# An antibody Fv against YtxJ, swap by swap

The surface this antibody covers on YtxJ, a bacillithiol system redox-active protein from a Hydrogenedentes bacterium, consists of two helices and an acidic loop. One helix displays alanines among arginines, a lysine and a tryptophan, while the other is rich in acidic side chains. All structures and binding outcomes here are computed predictions, and none comes from an assay.

Target sequence: MEELTTPEAAEAFLVRHGDAPVLVFKHSTRCPISAAALRRTEAWLAAKGDDAPPAARVNVVECRAVSNYLSERLGVSHASPQAFLCRSGRPFWHASHGAITGEALDGVETRGIPE

Starting Fv: VH: QVQLQQSDAELVKPGASVKISCKASGYTFTRFGMHWAKQKPEQGLEWIGYISPKKGTAKYNEKFKGKATLTADKSSSTAYMQLNSLTSEDSAVYFCKRHFFSHWGQGTTLTVSS VL: DIQMTQSPASLSVSVGETVTITCRASENIIGILAWYQQKQGKSPQLLVYAADSLEDGVPSRFSGSGSGTQYSLKINSLQSEDFGSYYCQHFRKKHWTFGGGTRLEIK

Here is the predicted structure of the unmutated complex.
Amino acid sequence: MEELTTPEAAEAFLVRHGDAPVLVFKHSTRCPISAAALRRTEAWLAAKGDDAPPAARVNVVECRAVSNYLSERLGVSHASPQAFLCRSGRPFWHASHGAITGEALDGVETRGIPE
Amino acid sequence: QVQLQQSDAELVKPGASVKISCKASGYTFTRFGMHWAKQKPEQGLEWIGYISPKKGTAKYNEKFKGKATLTADKSSSTAYMQLNSLTSEDSAVYFCKRHFFSHWGQGTTLTVSS
Amino acid sequence: DIQMTQSPASLSVSVGETVTITCRASENIIGILAWYQQKQGKSPQLLVYAADSLEDGVPSRFSGSGSGTQYSLKINSLQSEDFGSYYCQHFRKKHWTFGGGTRLEIK
């Protein structure tokens, strides 16, 4: 999972993959809830193998500017942990805290990408 | 709802080949890789390999290279595993499995008998 | 390749007992590990993924734990429907390896 440390890196990540889905994870370091959600997300990515979307992480405390940029850029109120699935720079799914699960991520891909 | 329906049990002679099918329904077939596993009676599970239906590319456990060939047909939403040069060591139940969390096929019993 | 060593290979236990099954990886798998239950004649069913995350519908008497190279599945107050086989599986680095399995039998 690529680490995003500047707003410029975050914007580049969001647009670099065109219309292919990408995953962005807002992580709160040393938070057990965030660590568990990150682990669930990483397990989902690993299980997808070569079919996994590109994924990036923001450490929201250490990189507040990036976290703030993402809230404004994606039009979704901040939470941590928080995960997004985006395409063409627009979120089509997001969840926070305990709702960030492998089942939720599978459900999005099973039903098809909204919009 | 997601279903993986495997082909019926097979009884074959040593030296033959067999092609086991796994028909997927209830989701977009190309969004999930398909795994295959082998289970001999009273023994554990062995991972055989995986195929990406989107890319058409497969990865194999080294033990099964040359034994198994994985393919996928997007138009019928069906994954296939061909096993070649069958011996009694190939007698087992074979499972297809979409992406590790969610769904397994019912299994296909292969019996290789002289 | 990352090897998985699962122990014990079998257990005979009574209903109501607590059981712990362990898996050891030959290298760090950073919690990218799942546990499955398989009843005789059936397909495996997911119990736990990401080392400690219970699948929806799995009873809370099941719990997973561990990090690095050591992982455990615990079953508290074993029920009659819990007998069967249990497998761990890692899937780090696009390599999917099962542990050797644990057969859980009625004493």

Numbering runs sequentially along each chain rather than following an antibody scheme. Binder residues carry the prefix VH or VL, and unprefixed residues belong to the target. Each mutant is built on the current lead, the best design so far, and compared with it.

## Around the R39–K48 helix

What does VH H99S, in CDR-H3, do to the starting design?

Result: The mutant is a better predicted binder and becomes the current lead. The histidine lies against A47 and K48, which serine only grazes. VH F100 shifts from A47 to W44, G102 and D106, while VH F101 leaves W44 and G102. The smaller residue may give the loop room to settle between the helices.

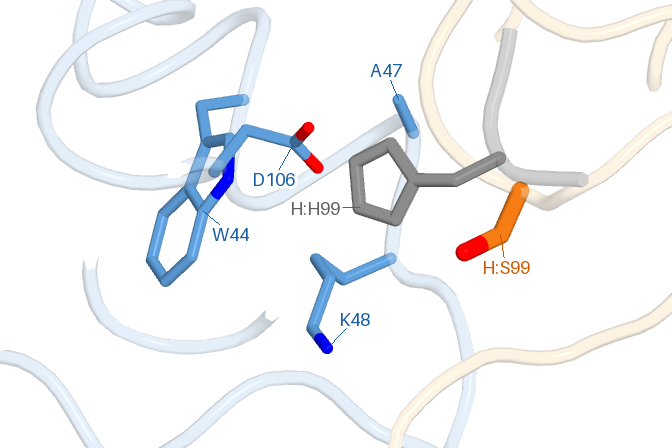
VH H99S near W44, A47, K48 and D106, with the old side chain gray, the new one orange and target residues blue. Each close-up shows one of several predicted models, with close polar atoms joined by dashes; the description keeps to bonds found in a majority of the models.

How does VL I32L, in CDR-L1, compare?

Result: This swap is predicted to strengthen binding and is carried forward. Isoleucine touches A46, whereas leucine reaches A43 as well, and the VL D56 backbone gains a hydrogen bond to E103. Leucine branches farther from the backbone, which may suit this flat alanine patch.

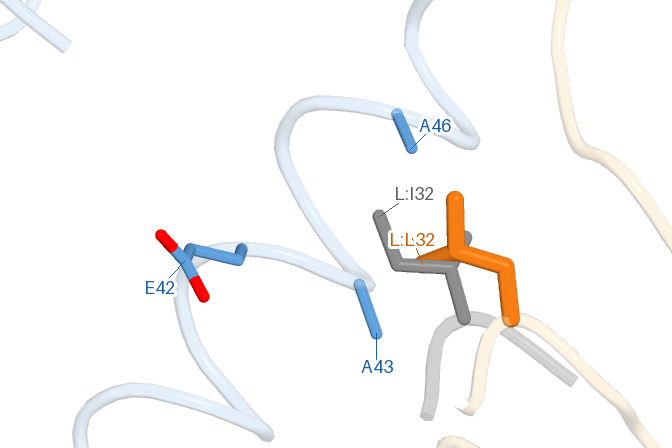
VL I32L beside E42, A43 and A46.

What follows from pairing VH Y50L in CDR-H2 with VL S53Y in CDR-L2?

Result: The pair underperforms in silico. VH Y50 only skims D50 and D51, and leucine makes no lasting contact. VL Y53 rests on R40 as serine does, and the VL D56 bond to E103 disappears. These modest changes do not reveal which swap is responsible.

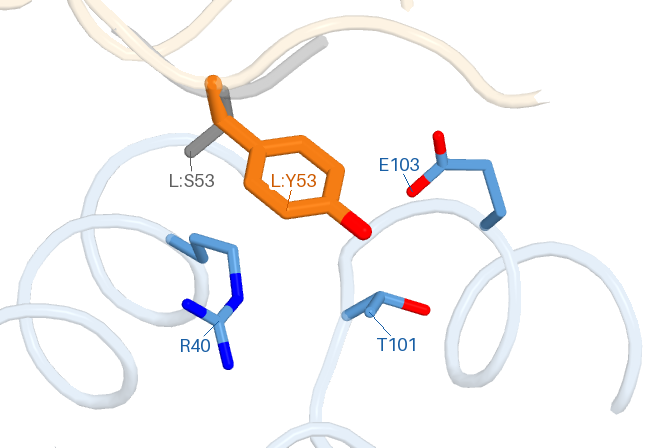
VL S53Y with R40, T101 and E103.

What happens with VL L32Y and VL F91Y, in CDR-L1 and CDR-L3?

Result: The mutant is a far poorer predicted binder, with no reliable placement on the target. In the current lead, both residues cover A43 and A46, and VL F91 also covers A47. Extra bulk and hydroxyl groups may fit badly against these methyl side chains, though neither swap is tested alone.

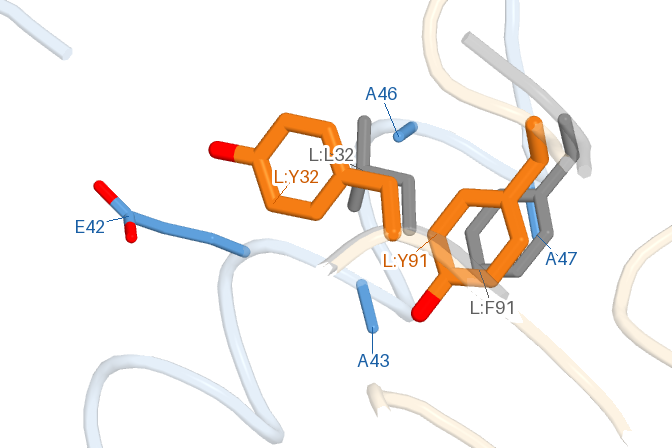
VL L32Y and VL F91Y laid onto the earlier design's pose, near A43, A46 and A47.

What is the effect of VH F100L, in CDR-H3?

Result: Predicted binding is about the same, so the current lead stays. Phenylalanine spans W44, A47, G102 and D106, while leucine keeps only A47, which VH F101 releases. New hydrogen bonds from VH S99 to D106 and from VH R31 to the E109 backbone may compensate.

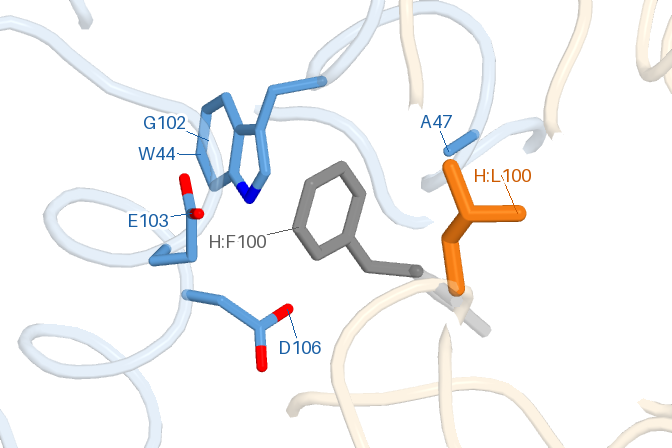
VH F100L among W44, A47, G102 and D106.

## The acidic loop and the space between the helices

How do VH Y50R in CDR-H2 and VL A50Y in CDR-L2 fare together?

Result: The predicted effect is strongly negative, and the model finds no dependable binding arrangement. VH Y50 sits at the fringe of D50 and D51, and VL A50 lightly brushes R39, R40 and A43. Light contact need not mean spare room: tyrosine could crowd the helix, although the arginine may also be at fault.

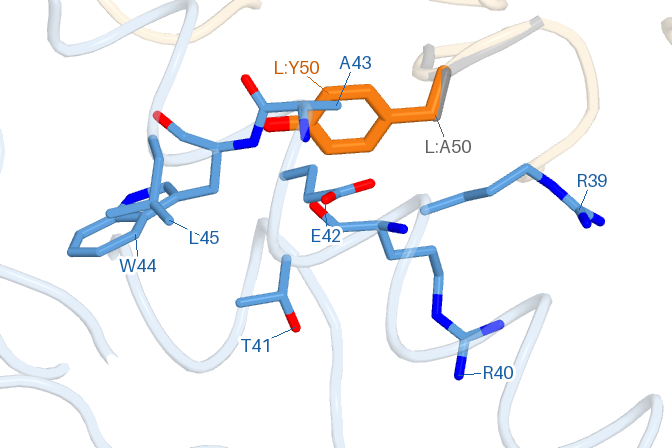
VL A50Y laid onto the earlier design's pose, beside R39, R40 and A43.

What about VH G33I in CDR-H1 with the framework swap VL Y49R?

Result: This mutant underperforms badly in silico, and its position on the target is uncertain. In the current lead, the VH G33 backbone bonds to D51. VL Y49 lies against R40, G102 and E103, hydrogen bonding to E103 and the G102 backbone. Isoleucine could obstruct the approach to D51, and arginine replaces a ring with a positive charge near R40. Either might explain the loss.

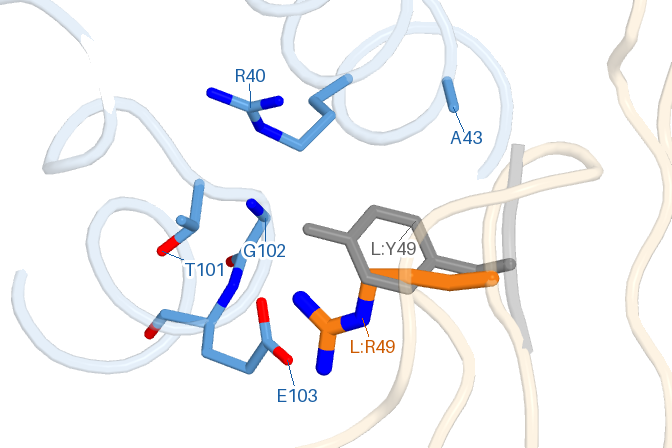
VL Y49R laid onto the earlier design's pose, near R40, G102 and E103.

How does VH F100N, a polar residue in CDR-H3, compare?

Result: The predicted effect is roughly neutral, and the swap is not kept. Asparagine gives up W44, A47 and G102 but hydrogen bonds to D106, which loses its salt bridge with VH R98. VH F101 picks up A43 and W44, suggesting that a neighboring ring can stand in.

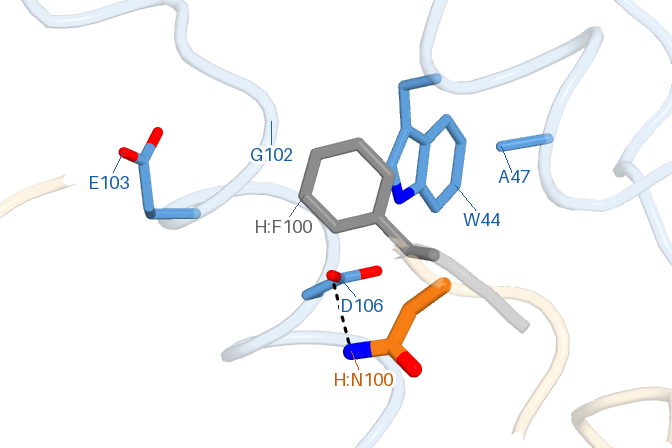
VH F100N with W44, A47, G102 and D106.

What comes of combining VH Y50L and VH S52D in CDR-H2?

Result: The pair is predicted to weaken binding greatly. The Fv adopts a different pose, with VH L50 against I113 and P114, and VH D52 forming a salt bridge with R111. In the current lead, VH S52 hydrogen bonds to D51, so an aspartate there plausibly repels the acidic loop. The leucine's share cannot be separated.

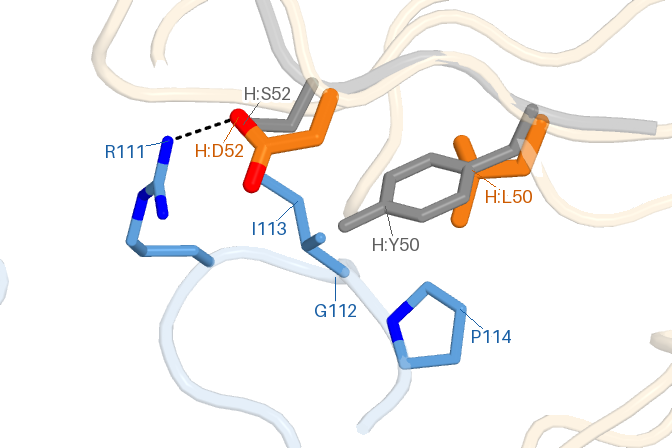
VH Y50L and VH S52D near R111, I113 and P114, with the old binder laid onto the new pose.

What does the framework swap VL Y49E do alone?

Result: It gives a much poorer predicted binder. Glutamate hydrogen bonds to the backbone of G102 and E103 but loses the tyrosine's packing on these residues and R40. It also brings a negative charge toward E103. Together with the arginine mutant, this suggests that the position needs its uncharged ring.

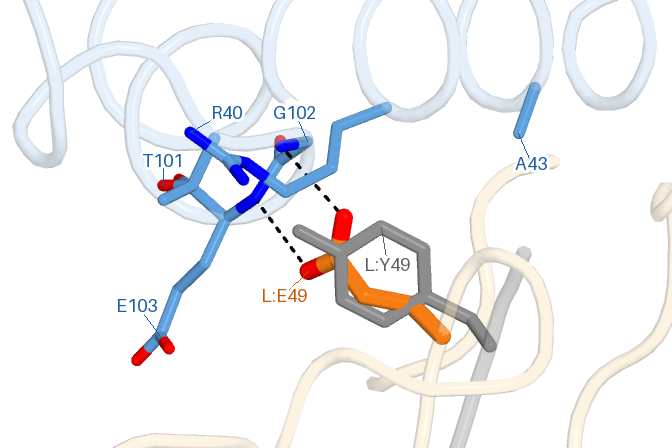
VL Y49E among R40, G102 and E103.

How does VH S52R, in CDR-H2, fare?

Result: The predicted effect is negative. Arginine trades serine's hydrogen bond to D51 for a salt bridge and bonds to the D50 backbone, while VH K55 loses its own bond there. Despite the complementary charge, a long side chain may simply displace a useful neighbor where a small hydroxyl already fits.

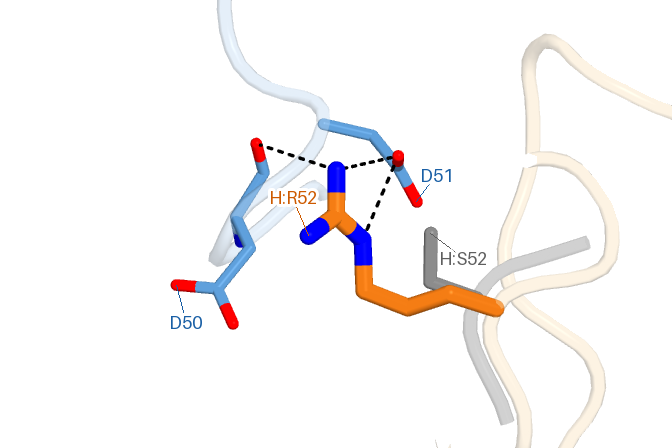
VH S52R beside D50 and D51.

## CDR-L2 and the rim of the site

What does VL D56Q change in CDR-L2?

Result: Predicted binding is essentially unchanged, and the current lead stands. Glutamine removes a like charge near E103 and keeps the backbone hydrogen bond to it. Elsewhere, VH K59 loses its salt bridge with D50. The repulsion may be mild, or its relief may be offset.

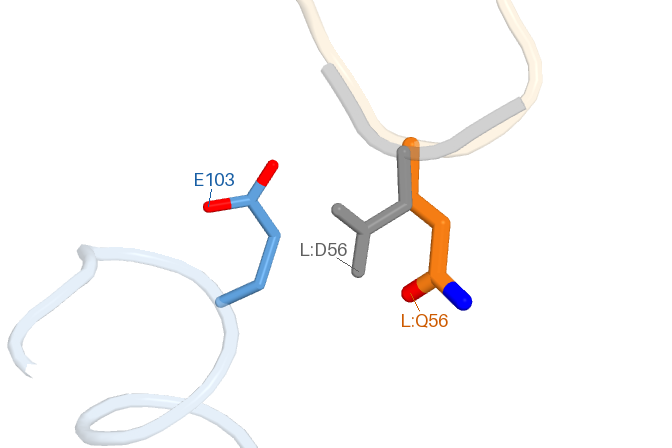
VL D56Q next to E103.

What happens when VH K55R in CDR-H2 accompanies VL S53W in CDR-L2?

Result: The mutant performs about equally in silico and is set aside. Arginine loses lysine's bond to the D50 backbone, and the VL D56 bond to E103 also goes. Tryptophan keeps serine's contact with R40 and adds T101. Gains and losses may cancel, but a large ring appears tolerable at VL 53.

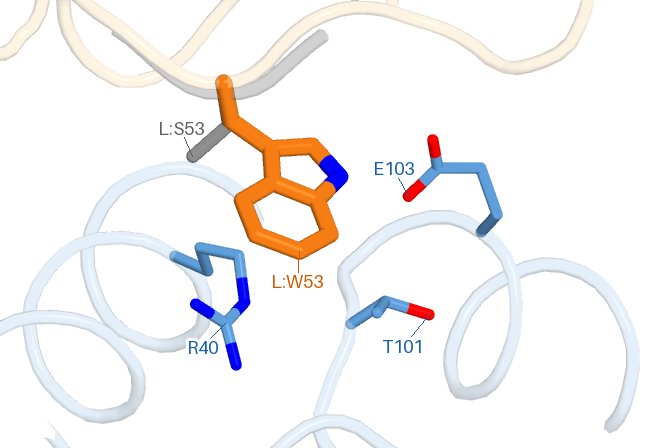
VL S53W with R40, T101 and E103.

And what of VL D56K, which reverses that CDR-L2 charge?

Result: The predicted effect is again neutral, so aspartate stays. Lysine removes the like charge but hardly reaches E103, and the backbone bond is lost. With negative, neutral and positive residues performing alike, charge seems to matter little here.

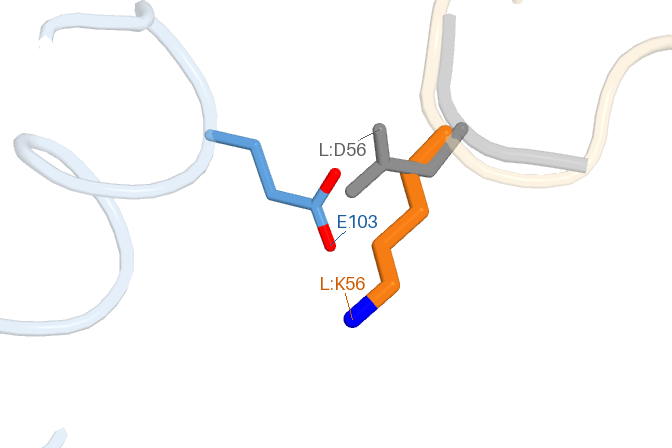
VL D56K next to E103.

## Along the G102–T110 helix

How do VH R98N in CDR-H3 and VL F91G in CDR-L3 fare together?

Result: They are predicted to weaken binding sharply, leaving no trustworthy model of the complex. In the current lead, VH R98 forms a salt bridge with D106 and a hydrogen bond with T110, while VL F91 covers A43, A46 and A47. Asparagine is short and uncharged, and glycine has no side chain, so the Fv probably loses support on both helices. The individual costs are unknown.

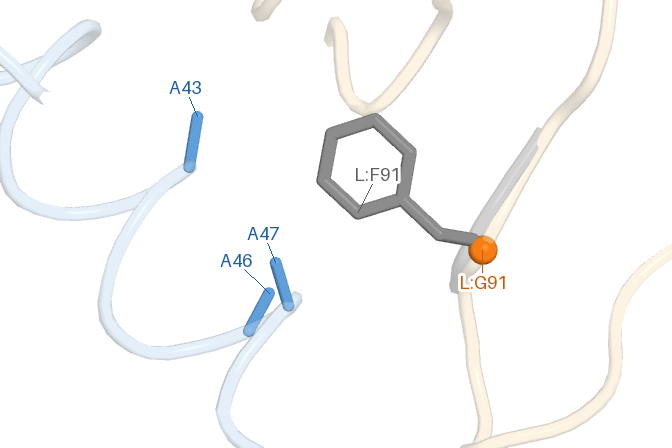
VL F91G laid onto the earlier design's pose, by A43, A46 and A47.

What is the effect of VH F32V, in CDR-H1?

Result: The mutant is a poorer predicted binder. Phenylalanine stretches across K48, D106, E109 and T110, whereas valine reaches only E109. A broad ring can lie along the nonpolar portions of these polar residues, and valine is probably too short to do so.

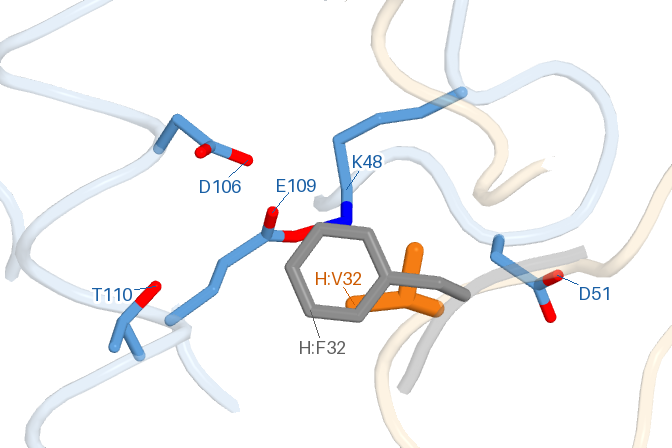
VH F32V among K48, D106, E109 and T110.

What follows from VH R31N in CDR-H1 with VL E55A in CDR-L2?

Result: The pair outperforms the current lead in silico and replaces it. VH N31 keeps the backbone bond to K48 and exchanges arginine's packing on G112 and I113 for a hydrogen bond to the E109 backbone. VL A55 mostly withdraws from E103, removing a like charge. The new bond, the reduced repulsion or both could account for the gain.

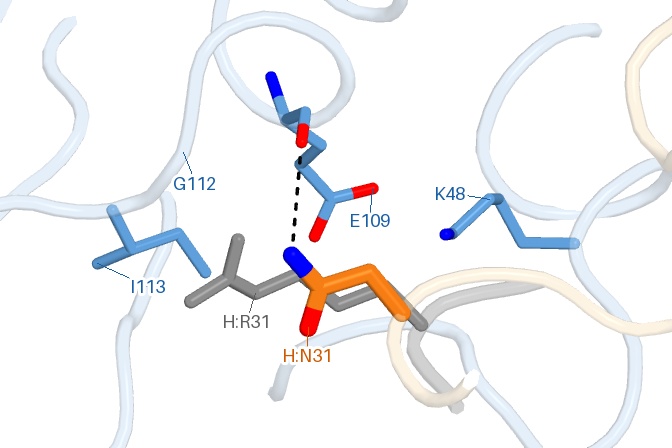
VH R31N near K48, E109, G112 and I113.

What does VH F100A do in CDR-H3?

Result: Predicted binding holds about level, and phenylalanine is retained. Alanine touches A47 and K48 in place of W44, G102, E103 and D106, and the VH R98 salt bridge to D106 is lost. VH F101 moves onto A43 and W44, as in the asparagine mutant. The loop seems able to redistribute its contacts.

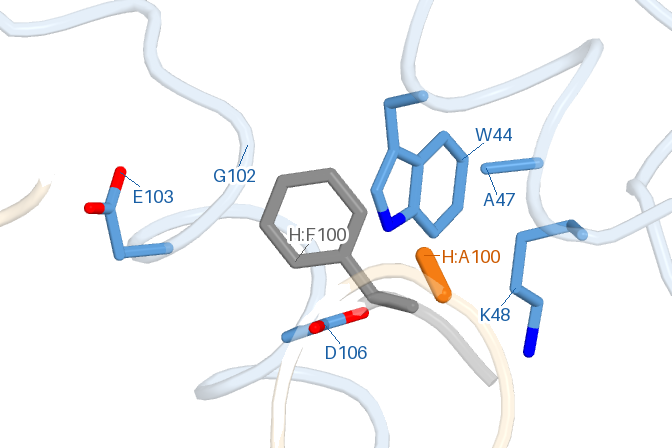
VH F100A with W44, A47, K48 and D106.

## What this surface asks of a binder

The best design carries VH H99S, VL I32L, VH R31N and VL E55A, and is a far better predicted binder than the start, with a confidently modelled interface.

Final Fv: VH: QVQLQQSDAELVKPGASVKISCKASGYTFTNFGMHWAKQKPEQGLEWIGYISPKKGTAKYNEKFKGKATLTADKSSSTAYMQLNSLTSEDSAVYFCKRSFFSHWGQGTTLTVSS VL: DIQMTQSPASLSVSVGETVTITCRASENIIGLLAWYQQKQGKSPQLLVYAADSLADGVPSRFSGSGSGTQYSLKINSLQSEDFGSYYCQHFRKKHWTFGGGTRLEIK

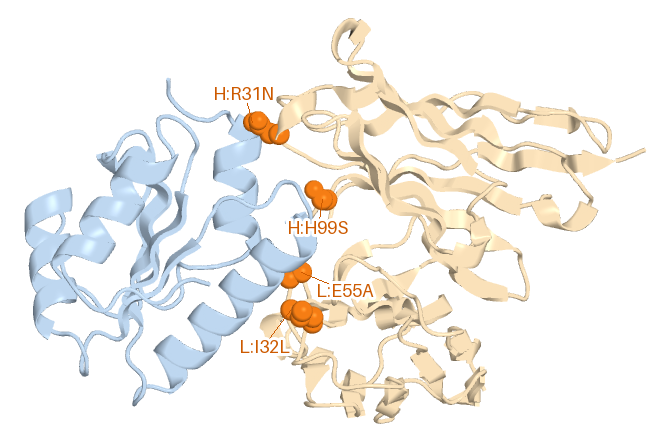
The whole final complex, with the target pale blue, the binder pale orange and side chains that differ from the start as orange spheres.

The predictions favor aromatic rings at VL 49, against R40, G102 and E103, and at VH 32, along D106, E109 and T110. Over the alanines A43, A46 and A47, they favor nonpolar cover from VL L32 and VL F91, although the evidence for VL F91 comes only from paired swaps.

Among polar contacts, they favor a small hydroxyl at VH 52 facing D51. VH G33 at the acidic loop and VH R98 at D106 and T110 look worth keeping, again on paired evidence. Serine is preferred to histidine at VH 99, and VH N31 with VL A55 is favored as a combination. VH 100 and VL 56 tolerate varied side chains.

The predictions argue against charge at VL 49 or VH 52, against shrinking VH F32 and, less certainly, against added bulk facing the alanine patch. On this acidic surface, they favor close fit over simply adding positive charge.